Biochemist: A tryptophan on one of the target's helices sits at the centre of this site. The target is a MerR family DNA-binding transcriptional regulator from Lactobacillus delbrueckii, with this sequence: MNEELIKTGDFAKMCAVTKKALYVYEAKGLLKPAVVKDNGYRYYRLEQVDQVATIRHWAAACRRLGTFSP

The binder is a nanobody, numbered sequentially along its chain, and it starts as: QVQLVESGGGSVQAGGSLRLSCAASGYISSRSSMAWFRQAPGKGDERVAVIFRSVGETNYADSVKGRFTISQDNAKNTVYLQMNSLKPEDTALYYCASLNLLSPRSAYINWGQGTQVTVSS

Predicted complex (target, then binder):
């Protein structure tokens, strides 16, 4: 299993989203960082890439239905 | 190909409870995401609850938090929506959906046809 931690900026690039999108996902309870270290920096795991993709596809479906909730 | 069939809808008085079921007629990966939506007459669709099965996370619309619970039974390929403390504004056609990733950029969604829930005051 991949245990490597990925900084928010690098994770956003991997997922083709902005850091702001990741903050919104966290605020809405859709995706939480795997670790928040003592310095306040947020880290994600590689396996969470699929969850971001899933959120984006749900959001697209919701937009087509006329709802703006991700 | 998977078909989703909802059941458990009906009429109930305000304050009552109902449990909806969404049964899959084929294989659904344990890593898929499943969701409940609802559509009230004259309104747009609302995402009510979602479960991210790969990580076990759930998320709810603000309007139903604390009253509705999404859950699953992997052995039967079934997802449930327990609806408690029902209000007249919960009246809607409730339908489920499954989202299956093929790759980060490619997914398909299966849609159920829905079950009617009517809450009278």
């Amino acid at each position: 299993m991949n245990e490597e931690l990925i900084k928010t900026g690098d994770f956003a690039k991997m997922c083709a989203v902005t850091k702001k999108a990741l903050y919104v996902y966290e605020a809405k309870g859709l995706l939480k960082p795997a670790v928040v270290k003592d310095n306040g920096y947020r880290y994600y795991r590689l396996e969470q890439v699929d969850q971001v993709a899933t959120i984006r596809h749900w959001a697209a479906a919701c937009r087509r239905l006329g709802t703006f909730s991700p | 190909q998977v078909q989703l069939v909802e059941s458990g809808g009906g009429s109930v008085q305000a304050g009552g409870s109902l449990r909806l079921s969404c049964a899959a007629s084929g294989y659904i990966s344990s890593r898929s995401s499943m969701a409940w939506f609802r559509q009230a007459p004259g309104k747009g669709d609302e995402r009510v609850a979602v479960i991210f099965r790969s990580v076990g996370e759930t998320n709810y619309a603000d309007s139903v938090k604390g009253r509705f619970t999404i859950s699953q039974d992997n052995a039967k390929n079934t997802v449930y929506l327990q609806m408690n403390s029902l209000k007249p504004e919960d009246t809607a056609l409730y339908y489920c959906a499954s989202l299956n990733l093929l790759s980060p950029r490619s997914a398909y969604i299966n849609w159920g046809q829905g079950t009617q829930v009517t809450v009278s005051s």

How does it hold that tryptophan?

Structural biologist: The structures and binding effects here all come from computation, not measurement. The target's W58 is surrounded by the binder's S33, A35, F37, A97 and L99, with S33 also hydrogen-bonding to it. Nearby, the binder's F52 rests on the target's L30, Q51, T54 and I55.

Biochemist: What happens with S33D/N59R/A97S/L99N?

Structural biologist: Predicted binding is much weaker, and the design has no reliable placement on the target. The binder's S33, A97 and L99 all line the W58 pocket, so adding charge and polarity there probably suits the indole ring poorly. In CDR2, arginine also replaces an asparagine that hydrogen-bonds to the backbone of the target's K28. The effects can't be separated.

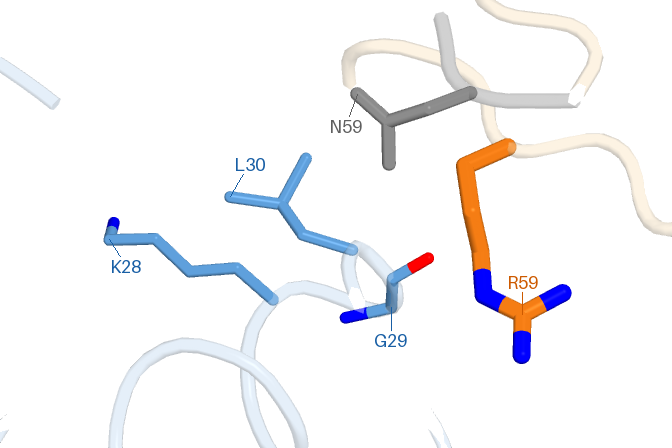
N59R is shown near the target's K28, G29 and L30, with the old side chain gray, the new one orange and target residues blue. Here and below, any dashes link polar atoms that lie close in one sampled model; some don't hold up in repeat predictions, and the text doesn't count them.

Biochemist: And N59E/I109L, on the starting design?

Structural biologist: It underperforms in silico, with no dependable model of the complex. The binder's N59 lies against the target's L30 as well as bonding to the K28 backbone, and a longer, charged glutamate may fit that spot less well. I109, in CDR3, only grazes the target's W58 and A61, but its swap could contribute too.

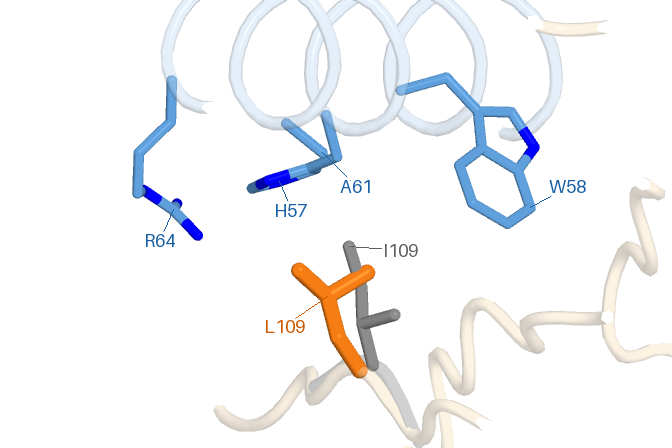
I109L is laid onto the earlier design's pose beside the target's H57, W58, A61 and R64.

Biochemist: How does A35W/F52L/R105T fare?

Structural biologist: Predicted affinity falls sharply, and the binding mode becomes uncertain. The binder's A35 sits directly against the target's W58, where a second tryptophan would probably crowd it. Leucine at 52 offers less surface than phenylalanine to the patch around the target's L30 and I55. The binder's R105 only brushes the target's H57.

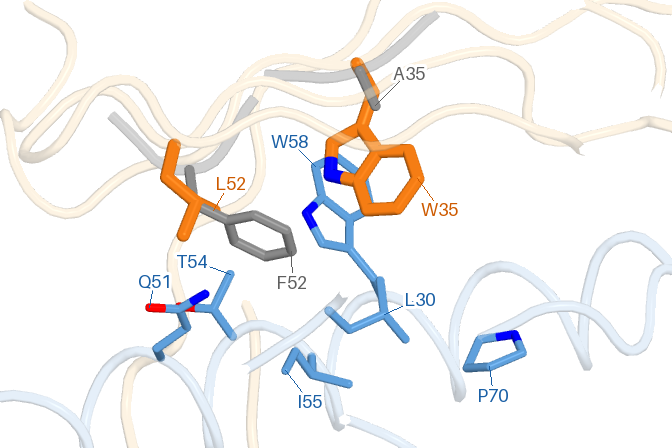
F52L and A35W are laid onto the earlier pose with the target's L30, Q51, T54, I55, W58 and P70.

Biochemist: What about N59S/P104Y?

Structural biologist: Predicted binding is stronger, and this becomes the current lead. In CDR3, P104 hardly reaches the target's A53 and H57. The tyrosine lies against the target's C15, V49 and A53 and hydrogen-bonds to R56 and the C15 backbone, while its own backbone bonds to H57. A ring with a polar tip suits such a mixed surface. S59 keeps the asparagine's contacts, so tyrosine is the likelier cause, though it isn't tested alone.

Elsewhere, the binder's D45 trades contact with the target's L65 for a backbone hydrogen bond with F68, and the binder's L99 leaves the target's T54.

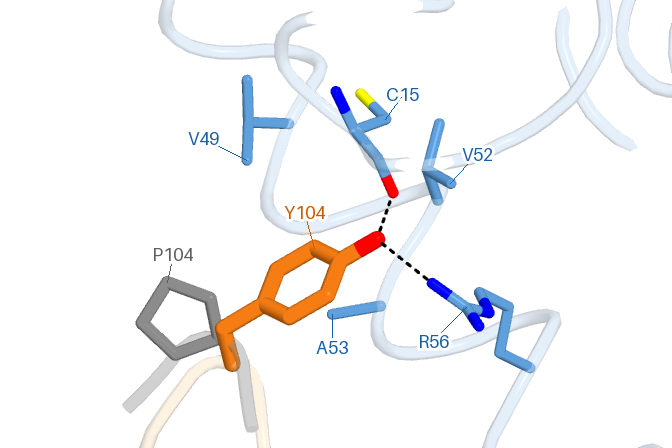
P104Y is shown with the target's C15, V49, V52, A53 and R56.

Biochemist: Starting from that lead, what does S33T/T58Y/S59L/Y104D do?

Structural biologist: It underperforms badly in silico and can't be placed with confidence. Aspartate at 104 lacks the ring that covers the target's C15, V49 and A53, and leucine at 59 has no side-chain group to bond with the K28 backbone. Threonine adds a methyl beside the target's W58, while tyrosine enlarges the binder's T58, which just skims the target's G29.

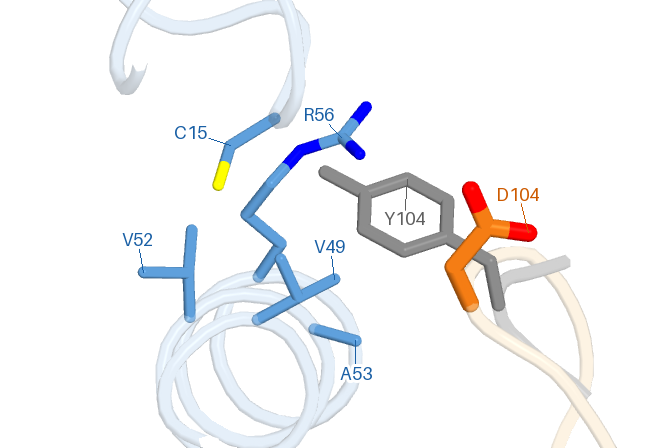
Y104D is shown among the target's C15, V49, V52, A53 and R56.

Biochemist: And E57P/S59A/L99M?

Structural biologist: Predicted affinity drops steeply, leaving no trustworthy pose. In CDR2, E57 touches the target's K32 and hydrogen-bonds to Q51; proline can't make that side-chain bond and may bend the loop. Alanine removes the hydroxyl of the binder's S59, and a more flexible methionine replaces the leucine against the target's H57 and W58. Any of these could matter.

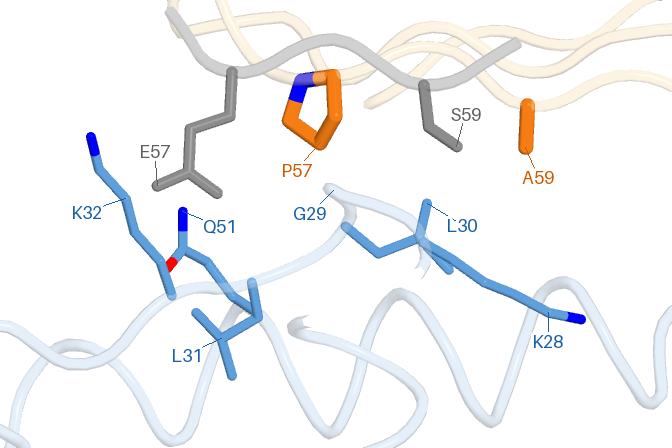
E57P and S59A are shown alongside the target's K28 through K32 and Q51.

Biochemist: What comes of T58H/L101N?

Structural biologist: Much weaker predicted binding, without a settled orientation. The binder's L101, in CDR3, rests on the target's D50 and A53, and asparagine gives up that nonpolar surface. The binder's T58 makes so little contact that I suspect the leucine swap more, although histidine could disturb CDR2.

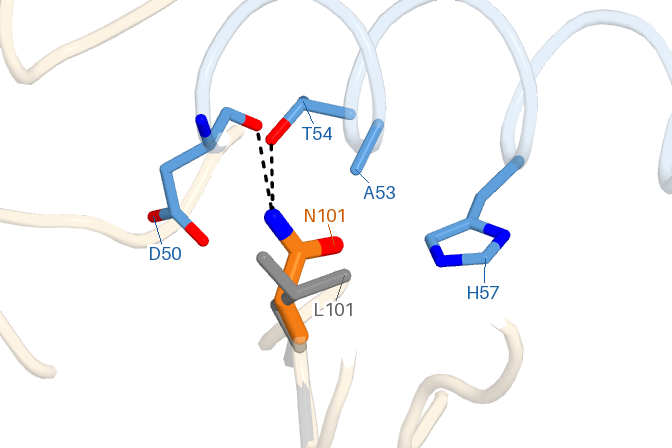
L101N is shown beside the target's D50, A53, T54 and H57.

Biochemist: How about S33N/L99F/Y104G?

Structural biologist: This falls far below the current lead in silico, and its position on the target is unresolved. Glycine strips away the side chain that spans the target's C15, V49, A53 and R56. Meanwhile, the binder's 33 and 99 both grow beside the target's W58, where there may be little spare room.

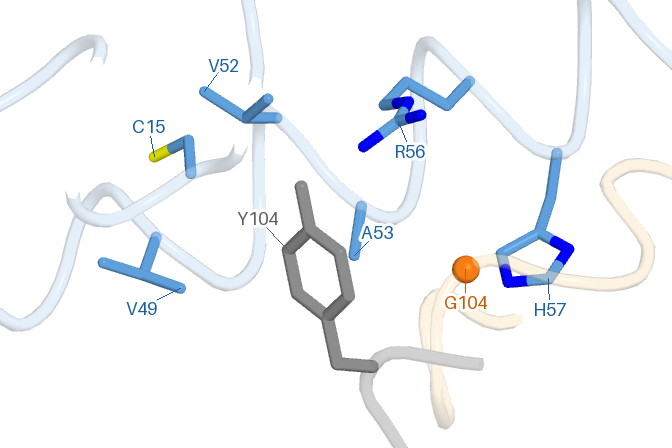
Y104G is laid onto the earlier pose near the target's C15, V49, V52, A53, R56 and H57.

Biochemist: What is the result of R31I/F52E/I109V?

Structural biologist: Predicted affinity falls a long way, and no convincing complex emerges. In the current lead, R31 in CDR1 forms a salt bridge with the target's D50, which isoleucine cannot do. Glutamate at 52 would put a charge against the target's L30 and I55, probably a costly replacement for a ring. Valine shortens the binder's I109, which now touches the target's W58.

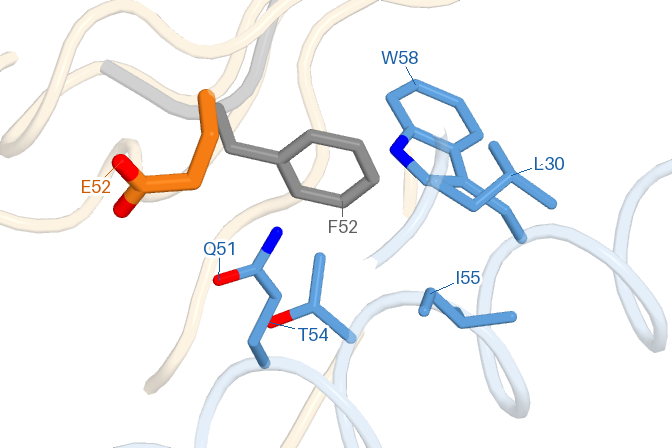
F52E is laid onto the earlier pose with the target's L30, Q51, T54, I55 and W58.

Biochemist: And T58D/S98I/L101Y/I109K?

Structural biologist: Again predicted binding is far weaker, with the pose in doubt. Tyrosine may be too bulky for the leucine's place on the target's D50 and A53, and lysine brings a charge to where the binder's I109 meets the target's W58. The binder's T58 and S98 make only glancing contact, so their swaps are hard to interpret.

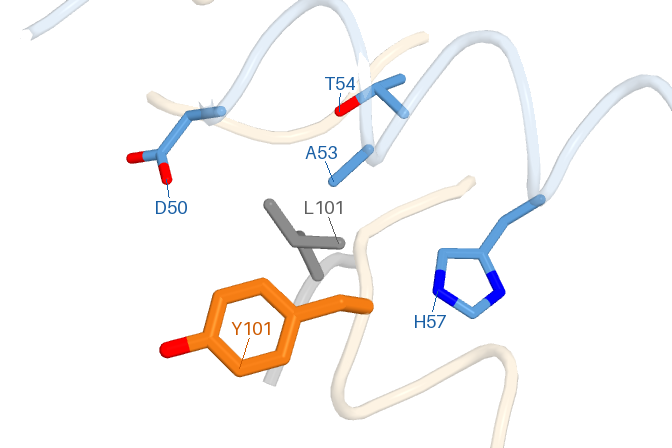
L101Y is laid onto the earlier pose beside the target's D50, A53, T54 and H57.

Biochemist: What does E57I/R105S/Y108Q do?

Structural biologist: It outperforms the current lead in silico and replaces it. The binder's 57 gives up the target's K32 and the Q51 hydrogen bond, and as isoleucine it settles on L30, a natural nonpolar partner. The binder's F52 also gains contact with the target's W58. These may outweigh the loss of the binder's D45 bond to F68 and of S59's hold on K28 and L30. In CDR3, 105 still only brushes the target's H57 and 108 makes no lasting contact, though indirect effects are possible.

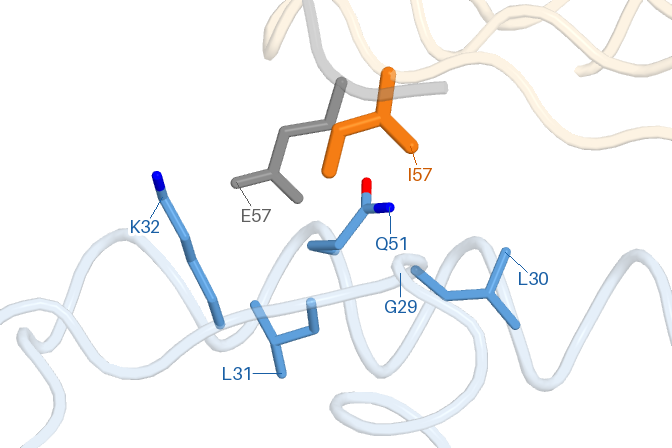
E57I is shown with the target's G29, L30, L31, K32 and Q51.

Biochemist: From there, what about I57S/A107T?

Structural biologist: Predicted affinity falls markedly. Serine at 57 restores a hydrogen bond to the target's Q51, and the binder's S59 regains K28 and L30. But 57 itself leaves L30, and the binder's V50 and F52 both lose the target's W58. In CDR3, threonine at 107 touches the target's H57 as alanine does. I infer that the nonpolar packing is worth more than the recovered bonds, though the threonine may share the blame.

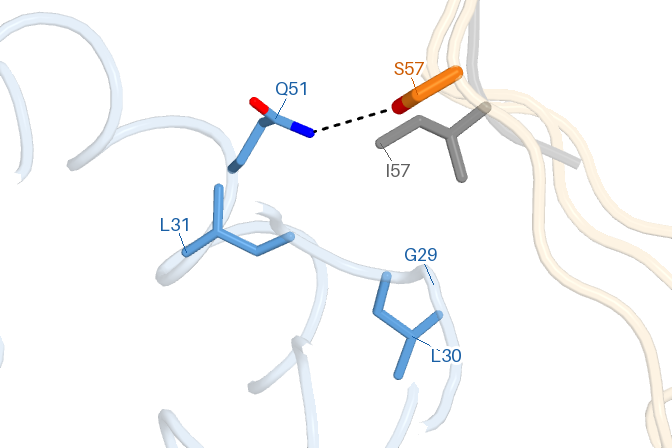
I57S is shown next to the target's G29, L30, L31 and Q51.

Biochemist: How does A97P/A107I compare?

Structural biologist: Predicted binding is weaker. The binder's 97 still touches the target's W58, and its 107 still touches H57, so the contacts don't explain the decline. Proline might strain the base of CDR3, or isoleucine might be too large.

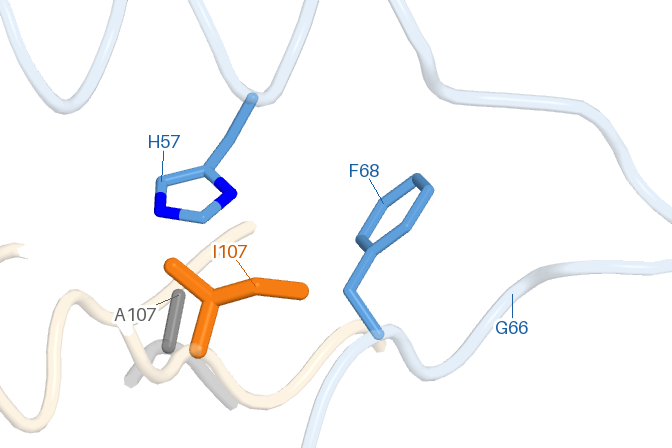
A107I is shown with the target's H57, G66 and F68.

Biochemist: And S59V/L99K/Y104H?

Structural biologist: It underperforms by a wide margin in silico, and no arrangement of the complex is credible. Lysine places a charge where the binder's L99 meets the target's H57 and W58. Histidine keeps a ring at 104 but is shorter than tyrosine, so it may not reach the target's C15 backbone and R56. Valine replaces a serine that now scarcely meets the target's L30.

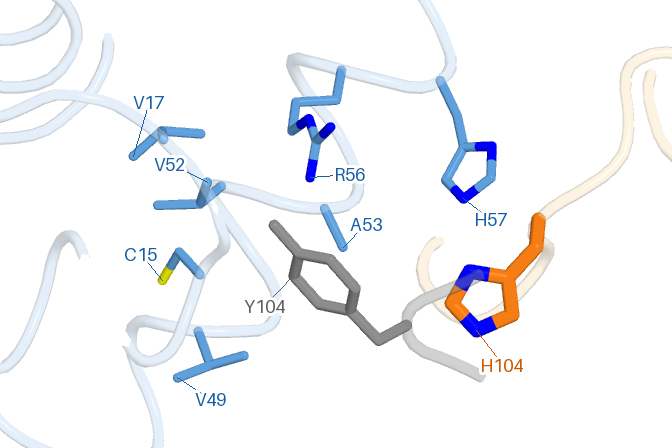
Y104H is laid onto the earlier pose among the target's C15, V17, V49, V52, A53, R56 and H57.

Biochemist: What happens with M34W/R53I/S59N/L102I?

Structural biologist: Predicted affinity rises, making this the current lead. Asparagine returns to the binder's 59, recovering the hydrogen bond to the target's K28 backbone and the contact with L30. Its extra reach over serine may help in this version of CDR2. The binder's 34 only grazes the target's W58 before and after, and its 53 and 102 have no persistent contact. That makes N59 the visible explanation, but not a proven one.

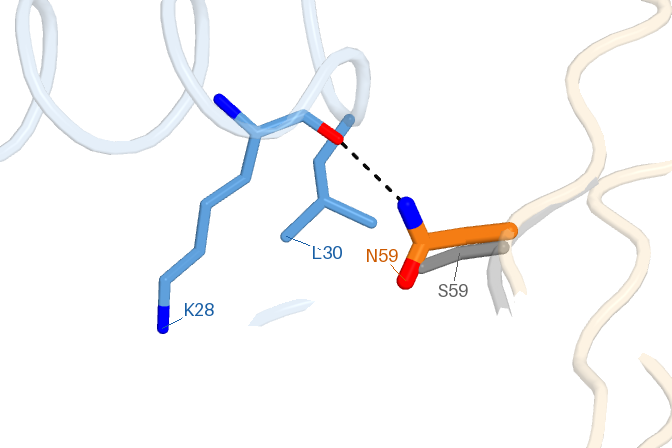
S59N is shown with the target's K28 and L30.

Biochemist: On that lead, what about L99N/L101K/Y104I?

Structural biologist: Predicted binding weakens greatly, and the nanobody has no well-defined seat. The CDR3 leucines, which cover the target's H57, W58, D50 and A53, become polar or charged. Lysine could in principle pair with D50, but nothing here supports that. Isoleucine at 104 lacks tyrosine's ring and hydroxyl.

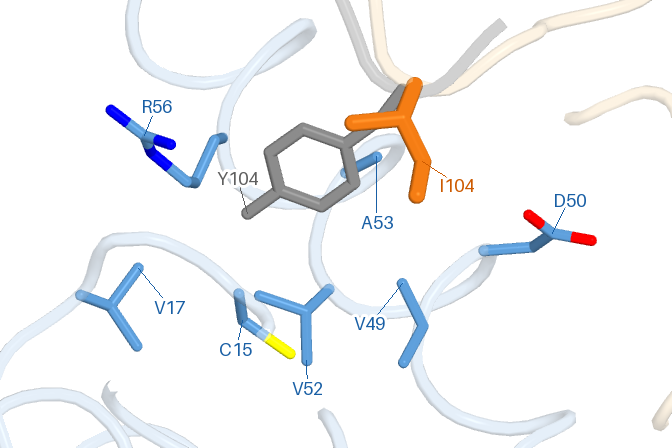
Y104I is shown among the target's C15, V17, V49, D50, V52, A53 and R56.

Biochemist: And I53G/I57F/I102G/Y104P?

Structural biologist: It does far worse in silico, again without a reliable pose. Returning the binder's 104 to proline removes the side chain that reaches the target's C15 and R56. Phenylalanine may fit the target's L30 less well than isoleucine, and glycines at the binder's 53 and 102, neither in steady contact, may loosen their loops.

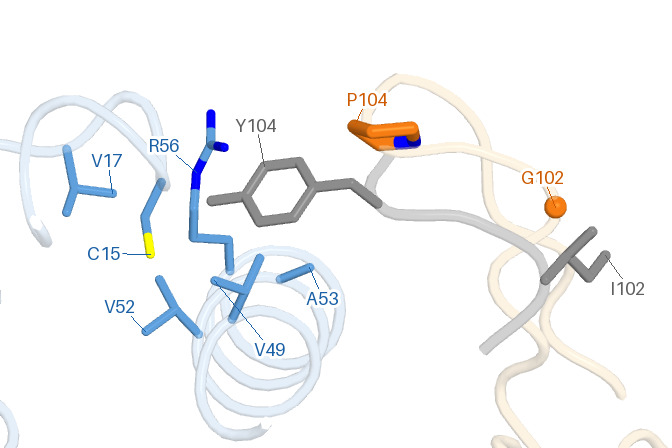
Y104P and I102G are shown with the target's C15, V17, V49, V52, A53 and R56.

Biochemist: Which design comes out best overall?

Structural biologist: The one carrying M34W/R53I/E57I/L102I/P104Y/R105S/Y108Q, with N59 restored. Its predicted binding is much stronger than the start's, though the modelled interface is only moderately certain. Its sequence is: QVQLVESGGGSVQAGGSLRLSCAASGYISSRSSWAWFRQAPGKGDERVAVIFISVGITNYADSVKGRFTISQDNAKNTVYLQMNSLKPEDTALYYCASLNLISYSSAQINWGQGTQVTVSS

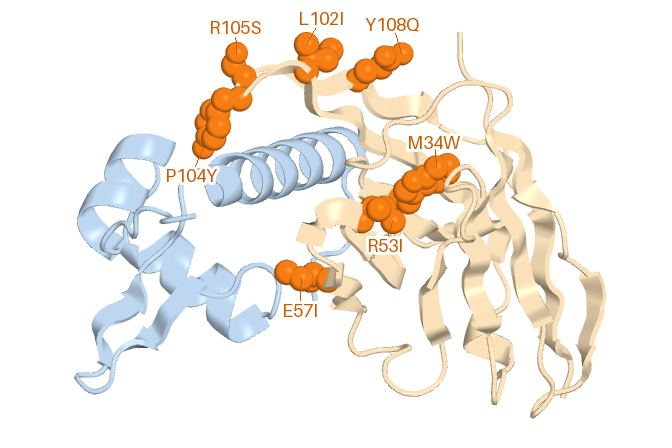
The whole final complex has the target in pale blue and the binder in pale orange, with side chains that differ from the start as orange spheres.

Biochemist: So what does this target want from a binder?

Structural biologist: The predictions favor a snug, largely nonpolar pocket for the target's W58: small residues at the binder's S33, A35 and A97, with F37, V50, F52 and L99 around them. They favor F52 and I57 on the target's L30, and N59 reaching the K28 backbone. Along the helix, they favor the binder's L101 on A53, R31 paired with D50, and a small A107 against H57. Tyrosine at 104 appears especially well matched, combining packing with hydrogen bonds around the target's C15 and R56.

They disfavor charge or extra bulk around W58, polar replacements for the CDR3 leucines, and giving up the rings at the binder's 52 or 104. Since every design combines swaps, these preferences are inferred from patterns rather than established one position at a time.